Student: The target is a thioredoxin family protein from the Terrabacteria group. Its site mixes acidic side chains, small polar groups and greasy patches across strands, loops and a helix. How can a nanobody cover the greasy parts without stranding the polar ones away from water?

The target sequence: MDVLLLTQNDCGFCTQAKELLARLSGEYGFSVSTLDLNSTGGQALAMCGGVLFPPGIFLDGEPFSYGRPSERKLRREIERRLRSVQGDAHAIP

The starting nanobody: QVQLVESGGGLVQPGRSLRLSCAASGYSVGVGYAAWYRQAPGKQRELVASIVGKDIINYADSVKGRFTISRDNGKNTVYLQMNSLKPEDTAVYYCNVNENGYWGQGTQVTVSS

Backbone model:
């Protein structure tokens, strides 16, 4: 699973999202990349993803949230996606 | 630390093809920003192609229809397929990830008869 964080300087929710994603990355083992919202690519991604204000969170390239981060919603979705990837190692029909 | 290893450059005749590769470590190209730039002697570095997110792709007008940017997330590698090469495509091509950050050392592409 790959997470992208659209972020900018002087953004309190961006700082919260960075810290939250760092903790969750250590717990679940996904990768996190950042991109400056003010860059050309960041603006294109925000427009396509409907990100109205920072930060934007994308999971496997799909828009997930913008603005104030929610640890509960992130954990639920991350666990859902990781279960889908890991799911069949122990399945014996 | 982000590291980028570019390959695939060379000398080719007009009309031929090359495929450039940029293998990344320390940055995920699967969802992040990756791009190819080029710089010909005496000219400014210019964007050739970029990809970000799921598949938001942009090309310079001079390469549309001839060049294709892609990636292989299993190898964390970005590619530039360059078809129908012209002498004006002669340049050093640079891989760039995270628009504000990391550049390869460049690979020379020379298109000459």
């Amino acid at each position: 699973m790959d997470v992208l964080l659209l972020t900018q300087n002087d953004c309190g929710f961006c700082t919260q999202a960075k810290e939250l994603l760092a903790r969750l990355s250590g717990e679940y083992g996904f990768s996190v990349s950042t991109l400056d919202l003010n860059s050309t690519g960041g603006q294109a991604l925000a427009m396509c993803g409907g990100v109205l204000f920072p930060p934007g969170i994308f999971l496997d390239g799909e828009p997930f949230s913008y603005g104030r981060p929610s640890e509960r919603k992130l954990r639920r979705e991350i666990e859902r996606r990781l279960r889908s990837v890991q799911g069949d190692a122990h399945a014996i029909p | 630390q982000v590291q980028l290893v570019e390959s695939g450059g060379g000398l080719v005749q007009p009309g031929r093809s090359l495929r450039l590769s940029c293998a990344a470590s320390g940055y995920s190209v699967g969802v992040g920003y990756a791009a190819w730039y080029r710089q010909a002697p005496g000219k400014q570095r210019e964007l050739v192609a970029s990809i970000v997110g799921k598949d938001i792709i942009n090309y310079a007008d001079s390469v549309k229809g001839r060049f294709t940017i892609s990636r292989d997330n299993g190898k964390n590698t970005v590619y530039l397929q360059m078809n129908s090469l012209k002498p004006e495509d002669t340049a050093v091509y640079y891989c760039n990830v995270n628009e504000n950050g990391y550049w390869g050392q460049g690979t020379q592409v020379t298109v000459s008869s």

Tutor: Every structure and binding effect here is a model prediction, not an experimental finding. Numbering runs sequentially along each chain, with no antibody scheme.

In the binder's CDR1, Y27 and S28 meet target S33, V31 rests against target D2, L4 and D60, and Y33 lies on target L35 and G41. In CDR2, I56 covers target A44, L45 and C48, and K54 reaches target G61 and E62. In CDR3, E99 hydrogen-bonds to target S39 and the backbone of T40 and G41. This design is our first baseline.

Student: Does K54Y give the target a stronger predicted partner?

Tutor: No, a weaker one. K54 forms a salt bridge with target E62, which neutral tyrosine cannot do. The candidate has no reliable pose, so blaming the lost charge is an inference.

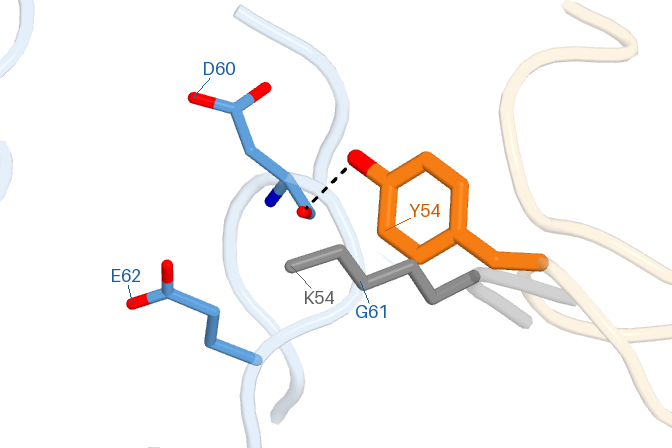
K54Y near target D60, G61 and E62, with the old side chain gray, the new one orange and the target blue. Dashes in these pictures mark polar contacts in a single prediction; the text follows the consensus of the predictions, so the two can differ.

Student: What would you anticipate from Y33Q, E99T and N100D?

Tutor: A decline in predicted binding. The changes remove the ring over target L35, shorten the side chain bonded to target S39, and put an acid near target D36. Any could hurt, and the new placement is uncertain.

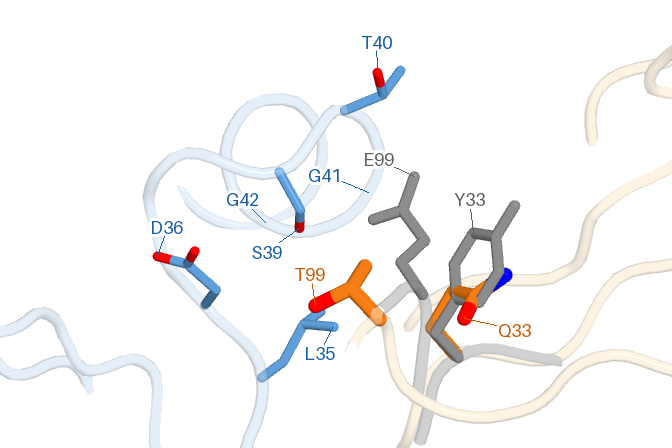
E99T and Y33Q, overlaid on the earlier pose, near target L35, S39 and T40.

Student: Would Y27F with N98K make binding worse or better?

Tutor: Worse, as modelled. Y27 loses its hydroxyl by target S33, and N98, which only grazes target T34 and L35, becomes long and charged. No trustworthy pose emerges to separate their effects.

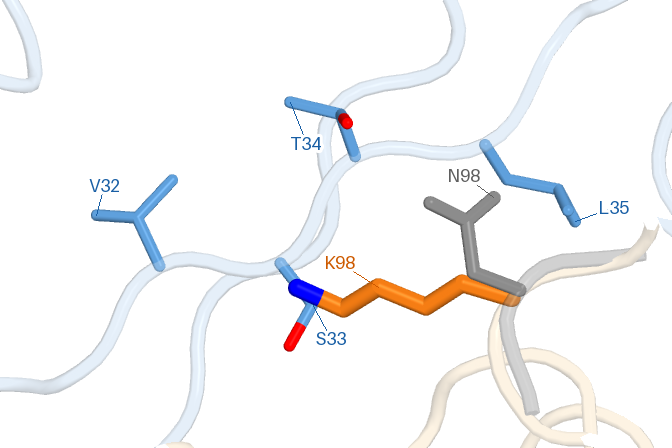
N98K, overlaid on the earlier pose, near target S33, T34 and L35.

Student: Does V31Y make a stronger partner?

Tutor: Yes, a stronger one is predicted, and it becomes the baseline. Tyrosine keeps target D2 and D60 and trades L4 for G61, while binder Y27 loses target S33. A ring with a polar tip plausibly suits this acidic edge.

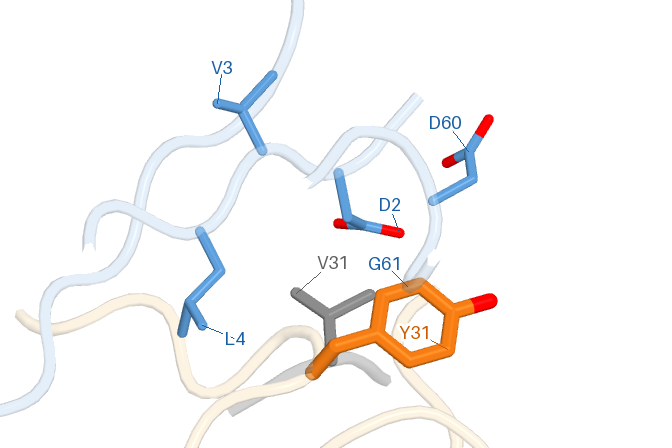
V31Y beside target D2, L4, D60 and G61.

Student: What do you expect from N98D?

Tutor: Essentially no difference in computed binding, so the baseline stays. Asparagine only brushes target T34 and L35, and aspartate makes no lasting contact, so little seems to be at stake.

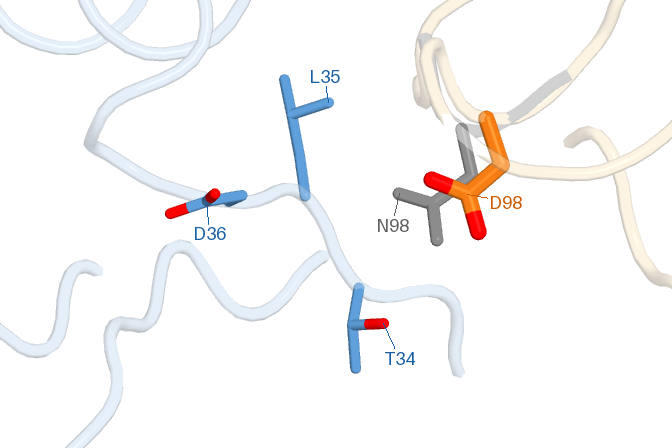
N98D near target T34, L35 and D36.

Student: Would S28Y with K54N hurt or help?

Tutor: They are predicted to hurt. A large ring replaces a serine skimming target S31 and S33, and the salt bridge to target E62 is again forfeited. With the pose unresolved, either could be responsible.

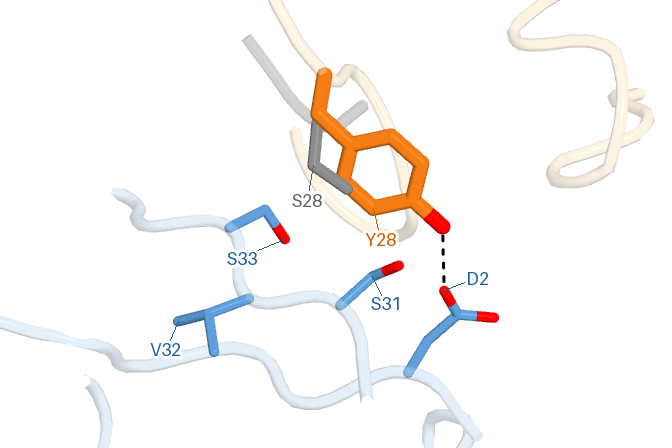
S28Y near target D2, S31 and S33.

Student: Do Y33I, N98R and E99S give a stronger partner?

Tutor: No, a far weaker one in the prediction. The ring on target L35 goes, a bulky cation arrives near target T34, and serine may be too short to reach target S39 as E99 does. The candidate cannot be placed reliably, so these remain suspicions.

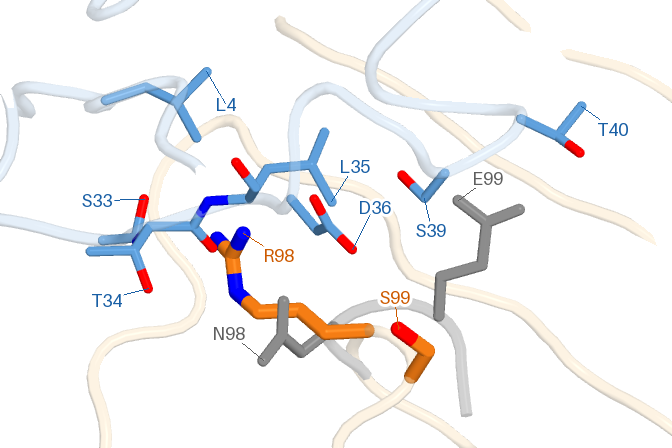
E99S and N98R, overlaid on the earlier pose, near target T34, L35 and S39.

Student: What outcome would you anticipate for N100G?

Tutor: About the same predicted binding, and it is not kept. Neither residue holds the target steadily. Binder E99 gains contact with target L35, to no evident benefit.

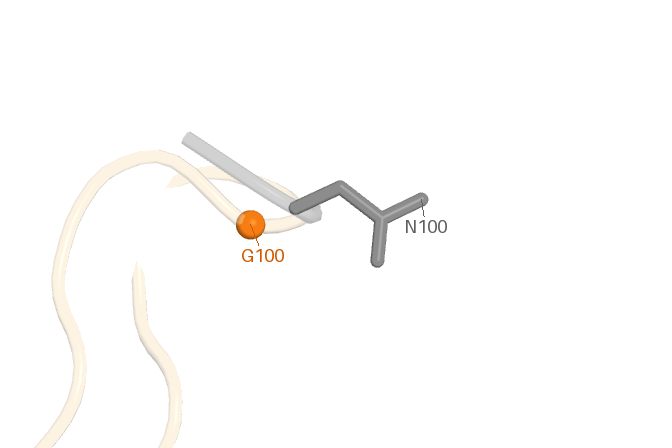
N100G, with no target residue close enough to draw.

Student: Would Y31W be worse or better?

Tutor: Worse, by prediction. Tyrosine fits against target D2, D60 and G61, whereas the tryptophan candidate finds no convincing pose. The wider ring may be too bulky there.

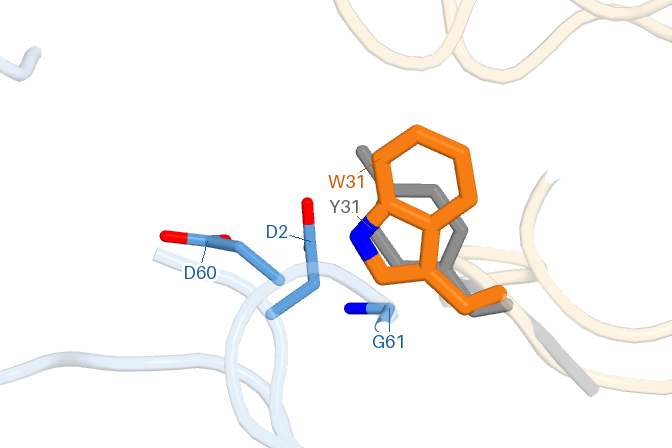
Y31W beside target D2, D60 and G61.

Student: Is the binder a stronger partner with S28K, G30A and Y31I?

Tutor: No, it is modelled as weaker. The changes enlarge two small residues near target S33 and remove the ring by target D60. Lysine might seem suited to nearby target D2, but no dependable pose supports that pairing or singles out a culprit.

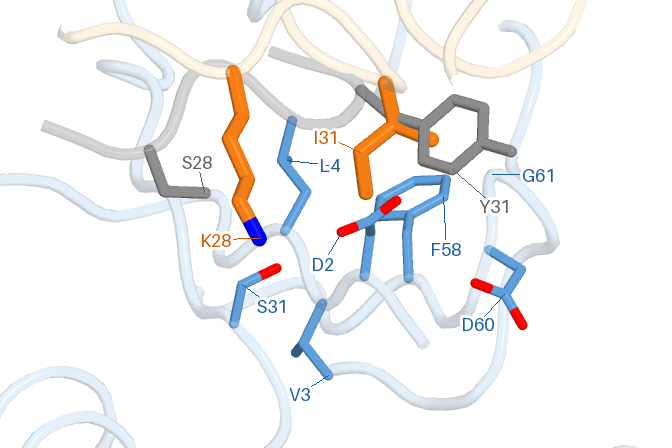
Y31I and S28K near target D2, S31 and D60.

Student: What would you expect of G30E?

Tutor: A large predicted decline, with no settled pose. G30 sits lightly against target D2 and S33. Glutamate probably brings like charges together and may strain a loop that relies on glycine's flexibility.

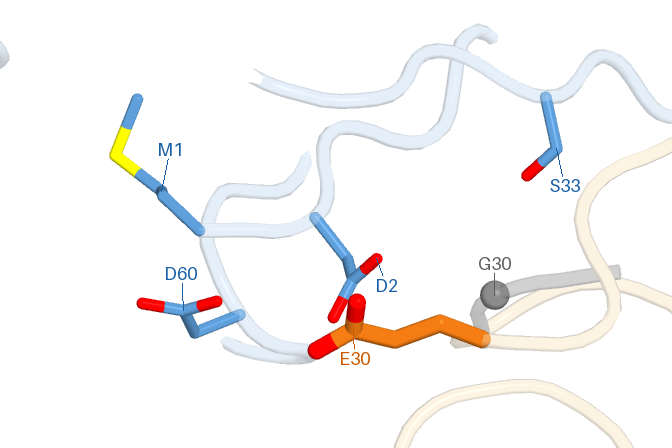
G30E, overlaid on the earlier pose, near target D2, S33 and D60.

Student: Does G53N worsen or improve things?

Tutor: It worsens predicted binding. Glycine hardly reaches target L45, while asparagine presses against L45 and G61 and hydrogen-bonds to the G61 backbone. Binder E99 also gains target L35. These added contacts do not explain the loss.

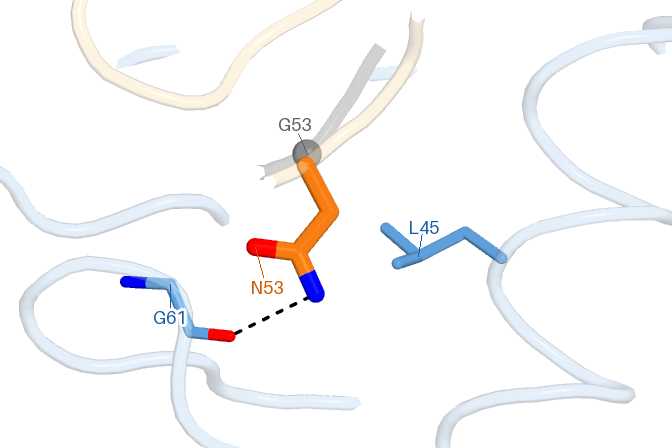
G53N beside target L45 and G61.

Student: Could Y31S, N58I and E99D give a stronger partner?

Tutor: No, a weaker one is expected. Serine gives up the ring by target D60, and aspartate keeps the charge of E99 with less reach toward target S39. N58 has no stable contact to lose. The pose is uncertain, and the blame cannot be divided.

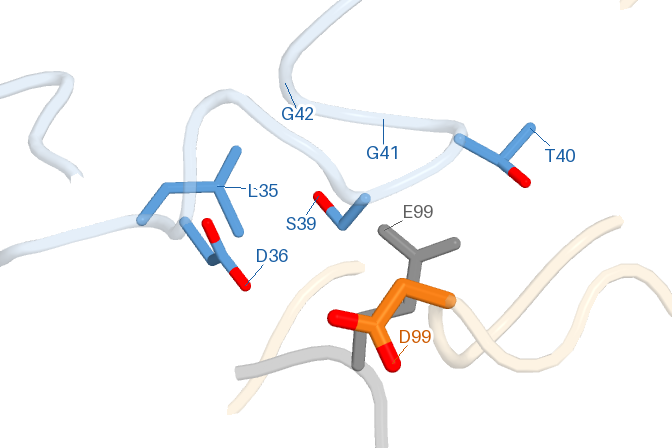
E99D near target S39, T40 and G41.

Student: What do you anticipate from Y33W with N98D?

Tutor: A predicted improvement, and both enter the baseline. The ring at binder position 33 shifts from target L35 to G41, D98 just brushes target T34, and binder E99 gains a hydrogen bond to target T40. Since N98D alone was neutral, tryptophan is the likelier contributor, perhaps because glycine leaves room for a broad ring to lie against the helix.

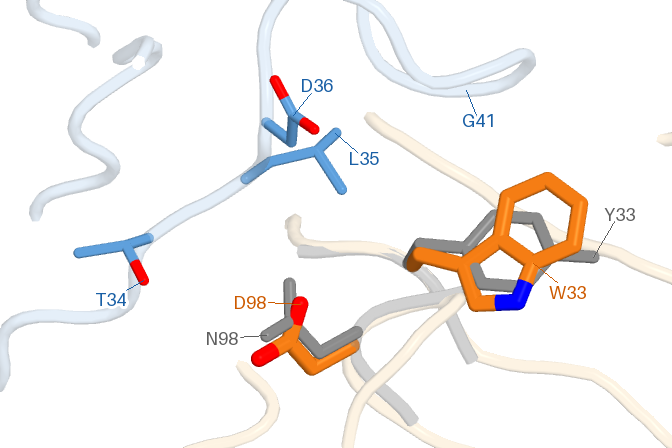
Y33W and N98D near target T34, L35 and G41.

Student: Would G30L with D98Q bind worse or better?

Tutor: Worse, in the model. Leucine leans on target D2 more than glycine does, while glutamine, like aspartate, only skims target T34. Covering a carboxylate with grease could be costly, though neither change is isolated.

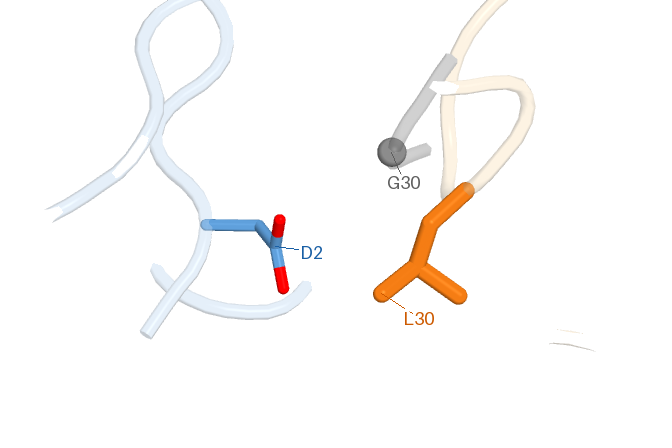
G30L beside target D2.

Student: Do G30S, Y31V and N100G offer a stronger partner?

Tutor: No, a weaker one as computed. S30 hydrogen-bonds to target D2, V31 adds target L4 to tyrosine's contacts, and G100 stays clear. Binder V52 loses target G41, but the contacts give no clear explanation.

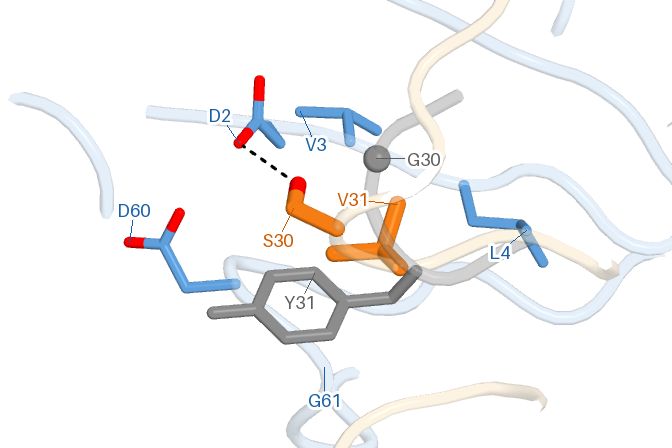
Y31V and G30S near target D2, L4 and D60.

Student: What would you anticipate from Y31V alone?

Tutor: A decline in modelled binding. Valine meets the same target residues as tyrosine, D2, D60 and G61, but presumably covers them less fully in this baseline.

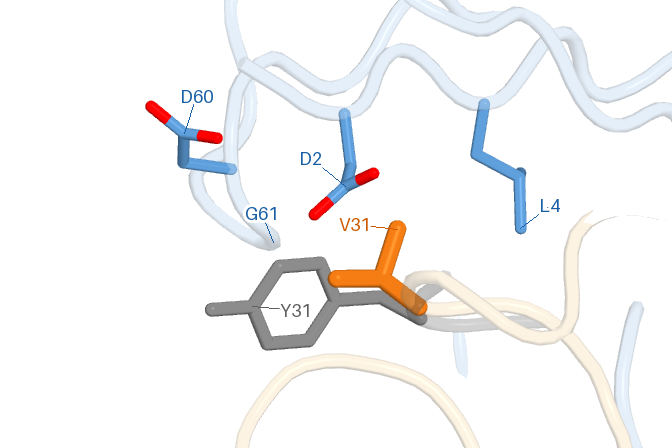
Y31V near target D2, L4, D60 and G61.

Student: Would G30S with W33Y make it worse or better?

Tutor: Worse, according to the prediction. Serine, like glycine, only grazes target D2, and tyrosine still rests on target G41. The smaller ring may cover less, but losing the glycine could matter too.

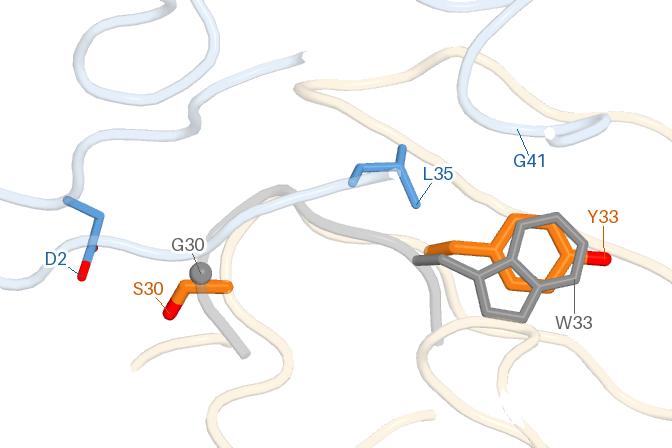
W33Y and G30S near target D2, L35 and G41.

Student: Do Y31V, N100G and G101K give the target a stronger partner?

Tutor: Yes, a far stronger predicted partner, and all are kept. V31 trades target G61 for L4. Binder Y27 regains target S33 and hydrogen-bonds to the backbone of target T34, and binder S28 settles against target D2.

Neither G100 nor K101 holds the target steadily. Y31V alone lost ground and N100G was neutral earlier, so G101K or the combination may act indirectly, through loop shape or attraction to an acidic target. No candidate isolates G101K.

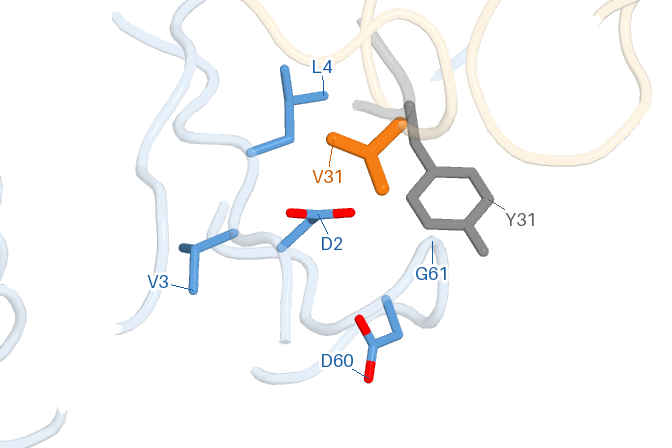
Y31V beside target D2, L4, D60 and G61.

Student: Which design is best overall?

Tutor: That last candidate, which differs from the start by Y33W, N98D, N100G and G101K. Its predicted binding is far better than the start's, with moderate confidence in the interface.

The final sequence: QVQLVESGGGLVQPGRSLRLSCAASGYSVGVGWAAWYRQAPGKQRELVASIVGKDIINYADSVKGRFTISRDNGKNTVYLQMNSLKPEDTAVYYCNVDEGKYWGQGTQVTVSS

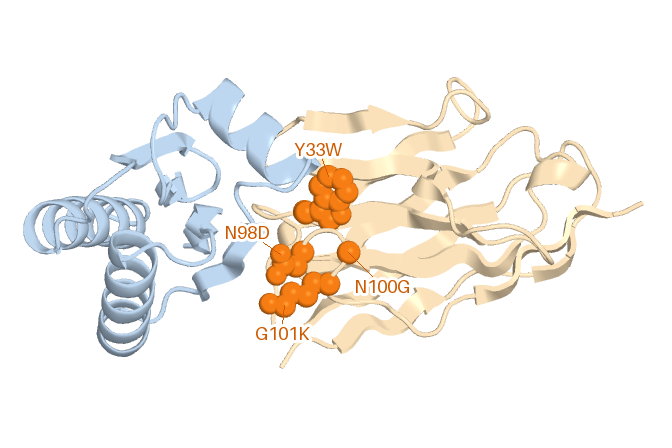
The final complex, with the target pale blue, the binder pale orange and side chains that differ from the start as orange spheres.

Student: So what does this target want from a binder?

Tutor: The predictions favor a broad aromatic at binder position 33, over target L35 and G41, and a glutamate at 99 that reaches target S39, T40 and the G41 backbone. Binder Y27 and S28 follow the target strand around S33. Binder V52 on target G41 and I56 on target A44, L45 and C48 supply hydrophobic cover, though neither was varied.

Binder position 31 depends on context: tyrosine wins as a single change, yet valine against target L4 serves in the best design, alongside G100 and K101.

The predictions also favor keeping binder K54, which starts out paired with target E62, and the glycines at 30 and 53. They argue against an acid at 30, tryptophan at 31 and, more tentatively, shorter side chains at 99. Nor do they reward contacts for their own sake, since new hydrogen bonds appear in losing candidates too.